A nanobody against a Bacteroidota four-helix bundle protein

A tyrosine near the end of the target's last helix sits at the centre of this site, ringed by nanobody residues from all three CDRs and the framework. The target is a four-helix bundle protein from Bacteroidota. All structures here are models, and every effect on binding comes from calculation, not experiment.

Target sequence: MSGKIERFEDLTCWQSARDLVKLVFIHSRQGELSHDWDMRSQLKRAALSSQNNIAEGFCRYYKNEFIRFLDIAQSSVGEIQSMCYNLEDLDYLPVEAIEEIRSKATETRSRTLGLIRYLSTGRKTSENNPNA

Starting nanobody: QVQLVESGGGLVQAGGSLRLSCAASGRTVIIEAIGWFRQAPGKERDIVAAILGTGSSTYYADSVKGRFTISRDNAKNTVYLQMNSLKPEDTAVYYCNALWRPVGSVDLEGSWGQGTQVTVSS

Backbone model:
Amino acid sequence: MSGKIERFEDLTCWQSARDLVKLVFIHSRQGELSHDWDMRSQLKRAALSSQNNIAEGFCRYYKNEFIRFLDIAQSSVGEIQSMCYNLEDLDYLPVEAIEEIRSKATETRSRTLGLIRYLSTGRKTSENNPNA
Amino acid sequence: QVQLVESGGGLVQAGGSLRLSCAASGRTVIIEAIGWFRQAPGKERDIVAAILGTGSSTYYADSVKGRFTISRDNAKNTVYLQMNSLKPEDTAVYYCNALWRPVGSVDLEGSWGQGTQVTVSS
């Protein structure tokens, strides 16, 4: 090989997913969540799935494979978004902790979906909406 | 808002080379992706090459791998597409596109340049 290495670390969706993993693991050690092994395990698994699928998809040769793995990653973040409601309903973490996870999950999913759209069609709704 | 200005298009013989430039300007934003799309007559606009994220990681469509090189000069806020070994099939309008967000926002926006014509004669 020529020594050129593609870097999934450059992807902002990966960077955001890495931060999400850290938040999920840190907060899983506190509150009533720390006593619910099943919920804790599912949150951690979903967070790791998001980060790892972004990296694996980037390492694939074909665009459609990259998109497929990005789609798996964003849906794994969706699981975390869903479980944030359960954390809230069951008073499993302080409100501030839940909002921290929710905000990072939203950020991660938005960046992942944006990359999927960018790769998929080349057309954005911005053709008809040039302002933000 | 990100404003994009393309330059460098033109007419070239098959086998030739051309370098496109895309100068980006605007308010402080986070660029999530920036690169080149093309639209040939009668076809949909499609991605050619892009720089993904904050570093130098790149994406290339299969049809241009090994012939086209995308690069970025962050000091000039400019993205380049070096097009070598051009073929008549590369004839298209080439558009610069940036996927960006305002600092602190999760909402992504796209900005397009005006396009620059590339015509490859046989």
């Amino acid at each position: 090989m020529s020594g050129k290495i593609e870097r999934f670390e450059d992807l902002t969706c990966w960077q955001s997913a890495r931060d999400l993993v850290k938040l999920v693991f840190i907060h899983s050690r506190q509150g009533e969540l720390s006593h619910d092994w099943d919920m804790r395990s599912q949150l951690k698994r979903a967070a790791l799935s998001s980060q790892n699928n972004i990296a694996e998809g980037f390492c694939r040769y074909y665009k459609n494979e990259f998109i497929r793995f990005l789609d798996i990653a964003q849906s794994s973040v969706g699981e975390i978004q869903s479980m944030c409601y359960n954390l809230e309903d069951l008073d499993y973490l302080p409100v501030e902790a839940i909002e921290e996870i929710r905000s990072k999950a939203t950020e991660t999913r938005s960046r992942t979906l944006g990359l999927i759209r960018y790769l998929s069609t080349g057309r954005k709704t911005s053709e008809n909406n040039p302002n933000a | 808002q990100v404003q994009l200005v393309e330059s460098g298009g033109g007419l070239v013989q098959a086998g030739g080379s051309l370098r496109l430039s895309c100068a980006a300007s605007g308010r402080t934003v986070i660029i999530e992706a920036i690169g080149w799309f093309r639209q040939a007559p009668g076809k949909e606009r499609d991605i050619v090459a892009a720089i993904l994220g904050t570093g130098s990681s790149t994406y290339y469509a299969d049809s241009v791998k090994g012939r086209f090189t995308i690069s970025r000069d962050n000091a000039k806020n400019t993205v380049y597409l070096q097009m070598n070994s051009l073929k008549p099939e590369d004839t298209a309008v080439y558009y610069c596109n940036a996927l960006w967000r305002p600092v602190g926002s999760v909402d992504l926006e796209g900005s397009w340049g005006q396009g620059t014509q590339v015509t490859v004669s046989s």

Numbering is sequential along each chain, with no antibody scheme applied. The central tyrosine is the target's Tyr118. Each mutant is compared with the parent sequence, meaning the best design so far.

Changing leucine 52 to asparagine in CDR2 brings a large predicted loss. The leucine rests against the target's Leu11, while the mutant cannot be placed with confidence. A polar amide is probably a poor partner for this hydrophobic spot.

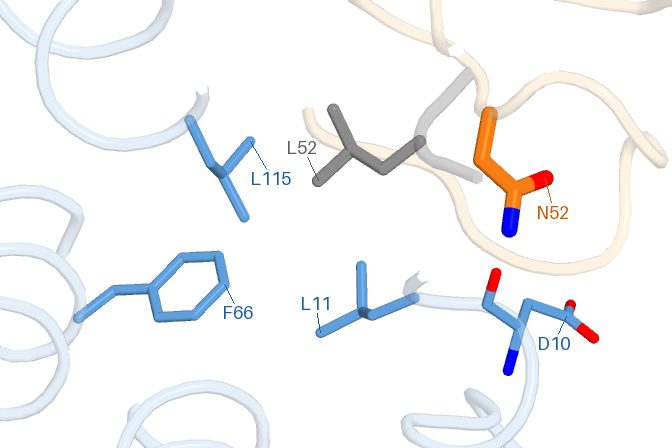
Leucine 52 (old side chain, gray) to asparagine (new, orange), laid onto the parent's pose, with target residues Asp10, Leu11, Phe66 and Leu115 in blue. The close-ups each come from a single predicted structure, whose polar contacts are dashed; only those that persist from model to model count as bonds in the text.

With tyrosine 59 to phenylalanine, also in CDR2, predicted affinity is higher. The ring keeps its contact with the target's Lys63 and now reaches Leu119, as does the nanobody's Ile47. Removing the hydroxyl may let the ring settle against nonpolar surface. This mutant becomes the parent sequence.

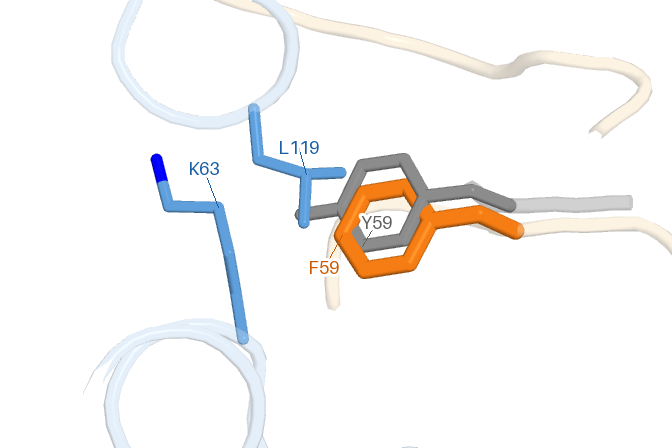
Tyrosine 59 to phenylalanine, with target Lys63 and Leu119.

Next door, threonine 58 to alanine outperforms the parent in silico. The threonine's hydrogen bond to the target's Glu6 gives way to one from the backbone. The nanobody's Leu52 gains contact with target Leu115, while its Ser57 leaves target Phe58. A smaller side chain may let CDR2 reseat, and the alanine is carried forward.

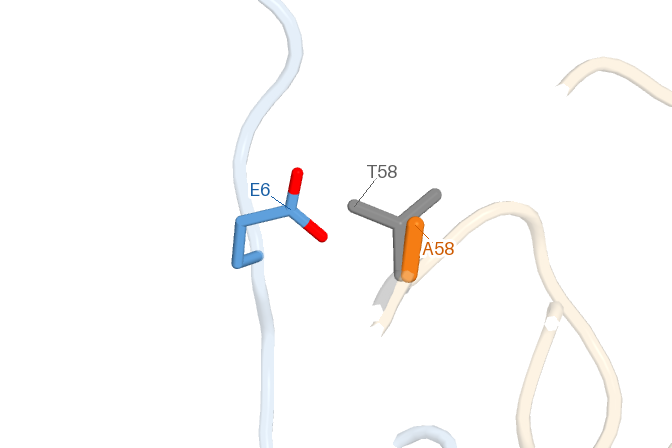
Threonine 58 to alanine, with target Glu6.

On changing phenylalanine 59 to glutamine, the modelled interface deteriorates sharply. Glutamine touches the target's Phe66 instead of Lys63 and Leu119. The salt bridge from nanobody Asp46 to Lys63 disappears, along with backbone hydrogen bonds from Ser56 and Ala58 to target Asp10 and Glu6. The ring seems to steady its neighbours as well as making its own contacts.

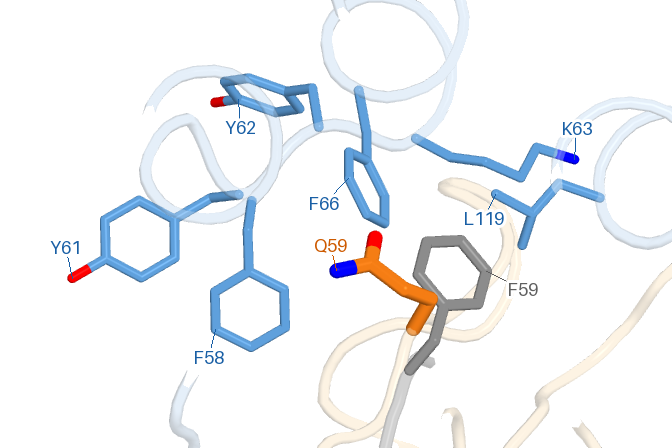
Phenylalanine 59 to glutamine, with target residues including Lys63, Phe66 and Leu119.

Phenylalanine 59 to valine gives a predicted loss. Valine still meets the target's Lys63 but falls short of Leu119, and the nanobody's Asp46 loses its salt bridge. New contacts elsewhere do not compensate. Hydrophobic character apparently needs to come with reach.

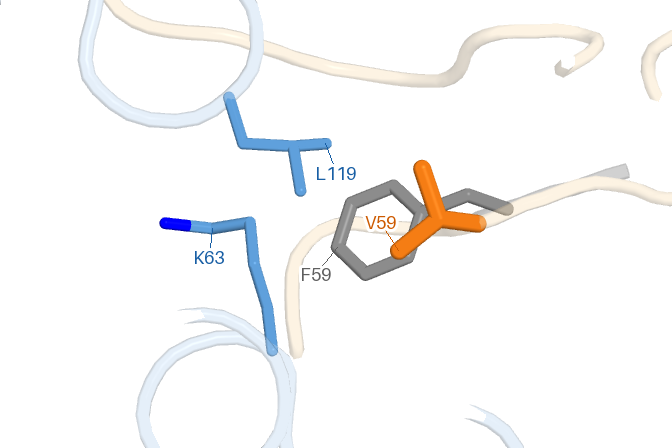
Phenylalanine 59 to valine, with target Lys63 and Leu119.

Serine 57 to lysine, in CDR2, makes the nanobody less likely to bind, by the model. Serine hydrogen-bonds to the target's Asp10 and the backbone of Arg7. Lysine trades these for a salt bridge with target Glu6 and bonds to the backbone of Phe58 and Arg60. The pose shifts, and the nanobody's Glu32 and Asp46 lose their salt bridges while its Ile47 leaves Tyr118. The new charge pair seems to cost more than it returns.

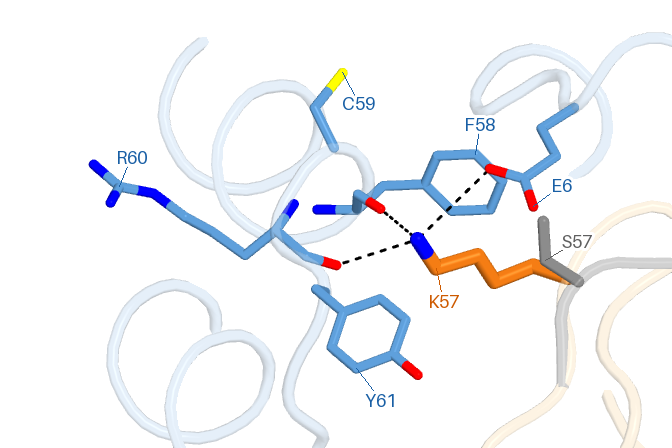
Serine 57 to lysine, with the parent laid onto the new pose, and target Glu6, Phe58 and Arg60.

Phenylalanine 59 to proline underperforms badly in silico. The ring that met the target's Lys63 and Leu119 is gone, and no reliable complex emerges. Proline lacks both the reach and a backbone NH, so it may also distort the strand.

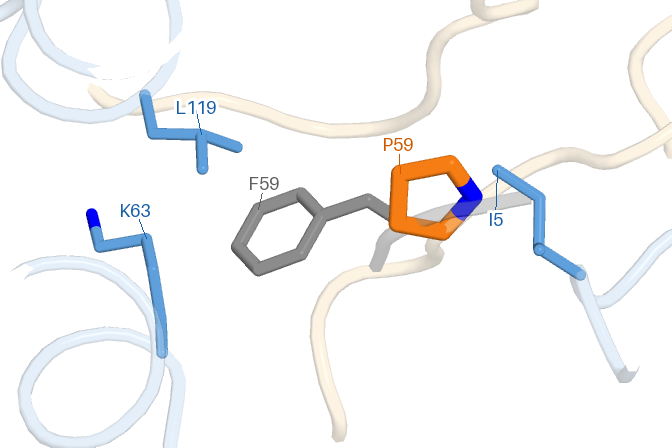
Phenylalanine 59 to proline, with target Ile5, Lys63 and Leu119.

In CDR3, arginine 101 to isoleucine lowers predicted affinity. The arginine lies near the target's Arg111, an apparently unfavourable pairing, and isoleucine replaces it with nonpolar contact. Yet in CDR2, Leu52 loses target Leu115, and Ser57 and Ala58 lose backbone hydrogen bonds to target Asp10 and Glu6. These distant losses may outweigh the local relief, though the contacts do not show why they occur.

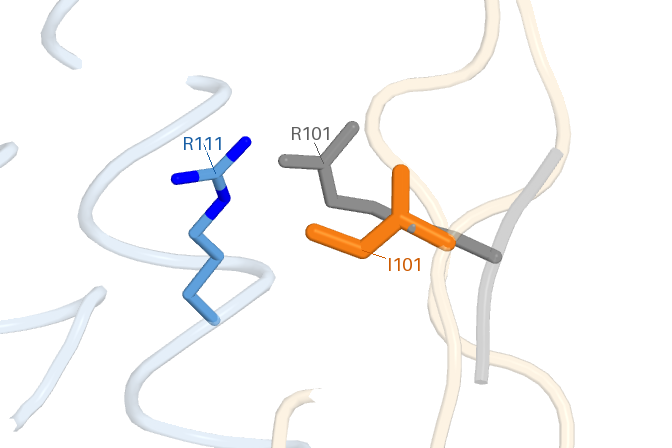
Arginine 101 to isoleucine, with target Arg111.

A large predicted loss follows glycine 53 to arginine in CDR2. The glycine only grazes the target's Asp10, Leu11 and Thr12, and the mutant has no dependable pose. There is probably too little room for a long side chain, or the loop needs glycine's flexibility.

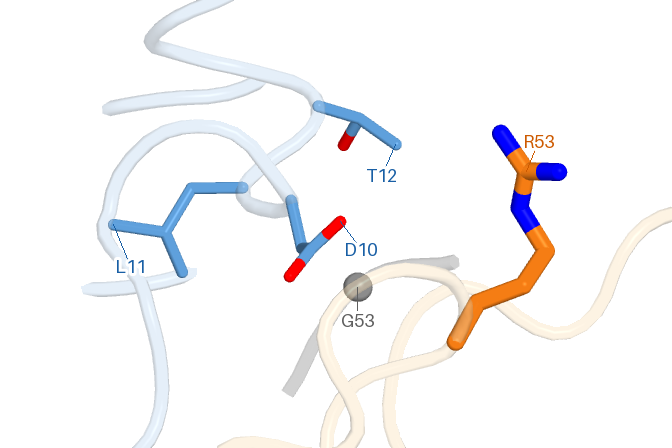
Glycine 53 to arginine, with target Asp10, Leu11 and Thr12.

Glycine 55 to asparagine, in the same loop, leaves predicted affinity about unchanged. Where glycine skims the target's Asp10, asparagine leans on it and forms a hydrogen bond, but the nanobody's Ser56 loses its backbone bond to that aspartate. The exchange looks even, and the parent sequence stays.

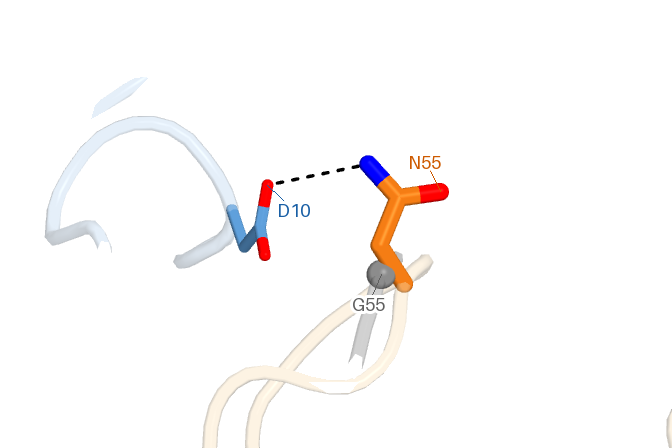
Glycine 55 to asparagine, with target Asp10.

With phenylalanine 59 to glutamate, predicted affinity is much lower. Like glutamine, glutamate meets the target's Phe66 in place of Lys63 and Leu119, and the nanobody's Ala58 loses its bond to target Glu6. No salt bridge forms between the new acid and Lys63, suggesting that this position suits the lysine's hydrocarbon stem more than its charge.

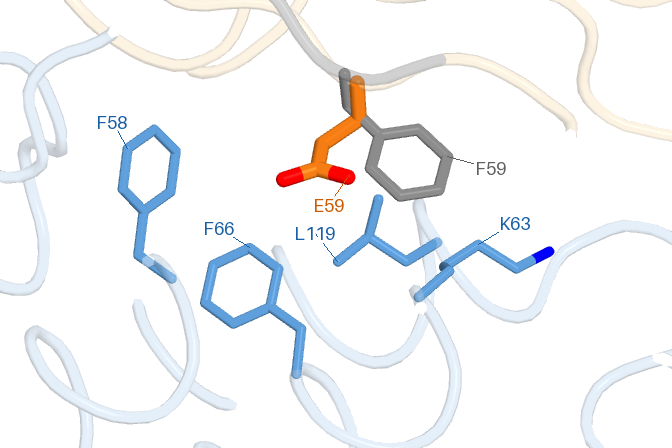
Phenylalanine 59 to glutamate, with target Phe58, Lys63, Phe66 and Leu119.

Glutamate 32 to leucine, in CDR1, leaves the nanobody far less likely to bind, by the model. The glutamate lies against the target's Thr12, hydrogen-bonds to it and forms a salt bridge with Arg111. Leucine can make neither polar interaction, which may be why its placement on the target is uncertain.

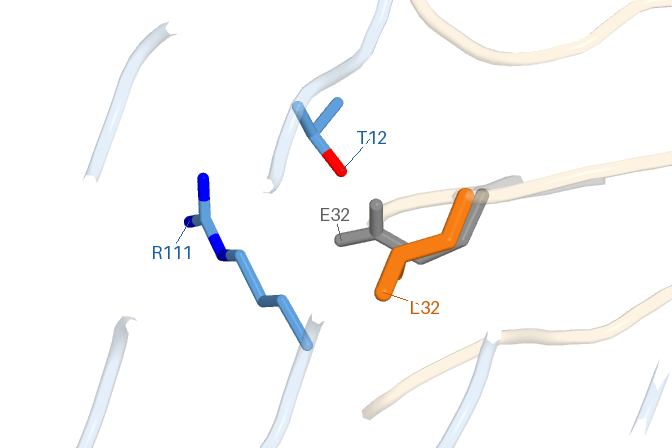
Glutamate 32 to leucine, with target Thr12 and Arg111.

With asparagine 97 to serine in CDR3, the modelled interface improves. Both residues touch the target's Tyr118 and hydrogen-bond to it through the backbone, so the local contacts do not explain the gain. Elsewhere, nanobody Ile47 and Leu108 pick up target Lys63 and Arg111 respectively, while Ser56 loses its backbone bond to target Asp10. The smaller residue may ease the fit around the tyrosine. Serine joins Phe59 and Ala58 in the parent sequence.

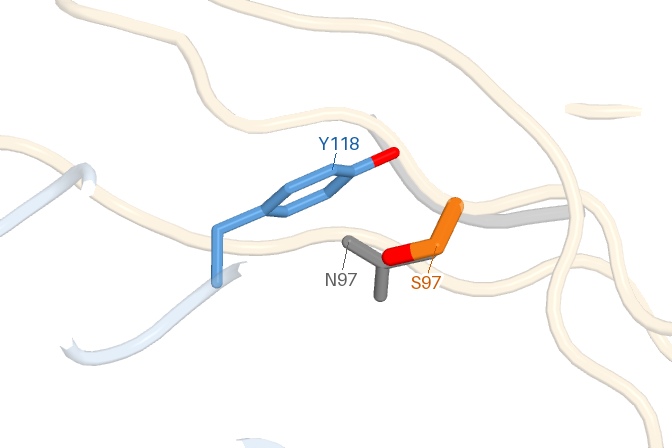
Asparagine 97 to serine, with target Tyr118.

Serine 57 to glycine produces a steep predicted loss. The hydrogen bonds to the target's Arg7 and Asp10 vanish, leaving only glancing contact with Asp10 and Phe58. The nanobody's Thr54 also loses bonds to target Gln15 and the Asp10 backbone, and Ile47 leaves Tyr118. Taken with the lysine mutant, this suggests that a short hydroxyl side chain holds CDR2 in register.

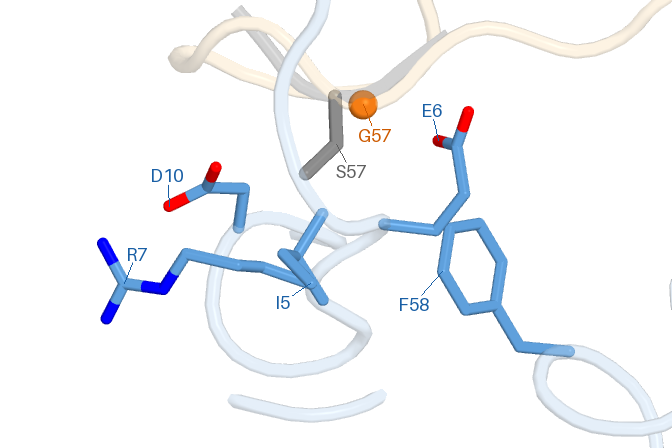
Serine 57 to glycine, with target residues including Arg7, Asp10 and Phe58.

Glutamate 32 to tryptophan underperforms by a wide margin in silico. The carboxylate that engaged the target's Thr12 and Arg111 is removed, and the model finds no convincing pose. As leucine fares similarly, the missing acid is a likelier common cause than bulk alone.

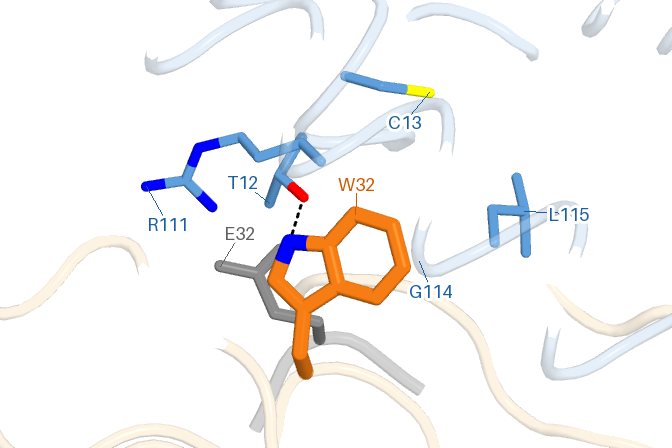
Glutamate 32 to tryptophan, with target residues including Thr12 and Arg111.

Serine 56 to glutamine, in CDR2, is about neutral in silico. The serine only brushes the target's Lys4, Glu6 and Asp10. The mutant gains a backbone hydrogen bond to Lys4, while nanobody Ile47 loses contact with target Lys63. The position appears peripheral, and the substitution is not kept.

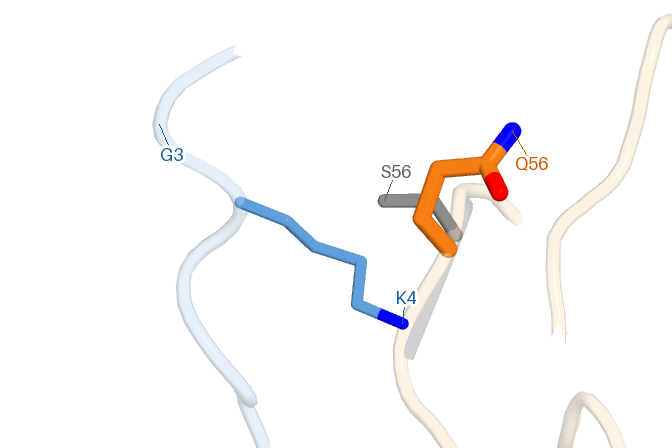
Serine 56 to glutamine, with target Gly3 and Lys4.

The best design combines tyrosine 59 to phenylalanine, threonine 58 to alanine and asparagine 97 to serine. Its modelled interface is confident, and its predicted affinity is far higher than the starting nanobody's.

Final nanobody: QVQLVESGGGLVQAGGSLRLSCAASGRTVIIEAIGWFRQAPGKERDIVAAILGTGSSAFYADSVKGRFTISRDNAKNTVYLQMNSLKPEDTAVYYCSALWRPVGSVDLEGSWGQGTQVTVSS

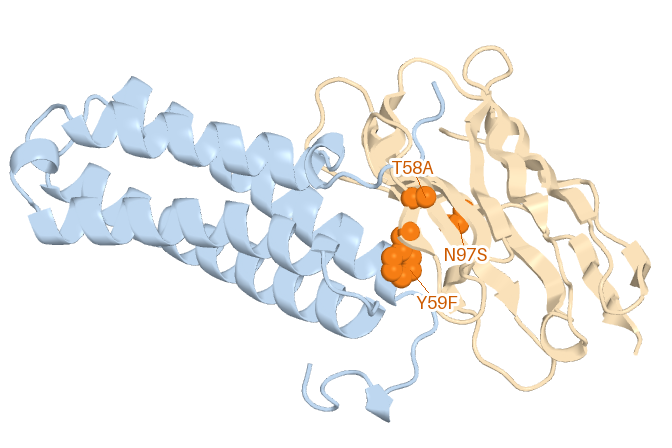
The final complex, with the target pale blue, the nanobody pale orange and the side chains that differ from the start as orange spheres.

The predictions favor a binder that encloses the target's Tyr118, here with Ala33, Phe37, Ile47, Ala50, Ser97 and Leu99, although only position 97 among these is varied. They favor phenylalanine at nanobody position 59 against target Lys63 and Leu119, and leucine at 52 against target Leu11, Phe66 and Leu115. The preferred polar anchors are Glu32, facing target Thr12 and Arg111, and Ser57, facing target Asp10 and the Arg7 backbone. Small residues suit positions 53, 58 and 97, while 55 and 56 accept an amide without benefit.

The model argues against polar, charged or short side chains at 59, an amide at 52, hydrophobic replacements at 32, arginine at 53, and lysine or glycine at 57. It also disfavors isoleucine at 101, where removing an apparent repulsion comes with lost contacts in CDR2.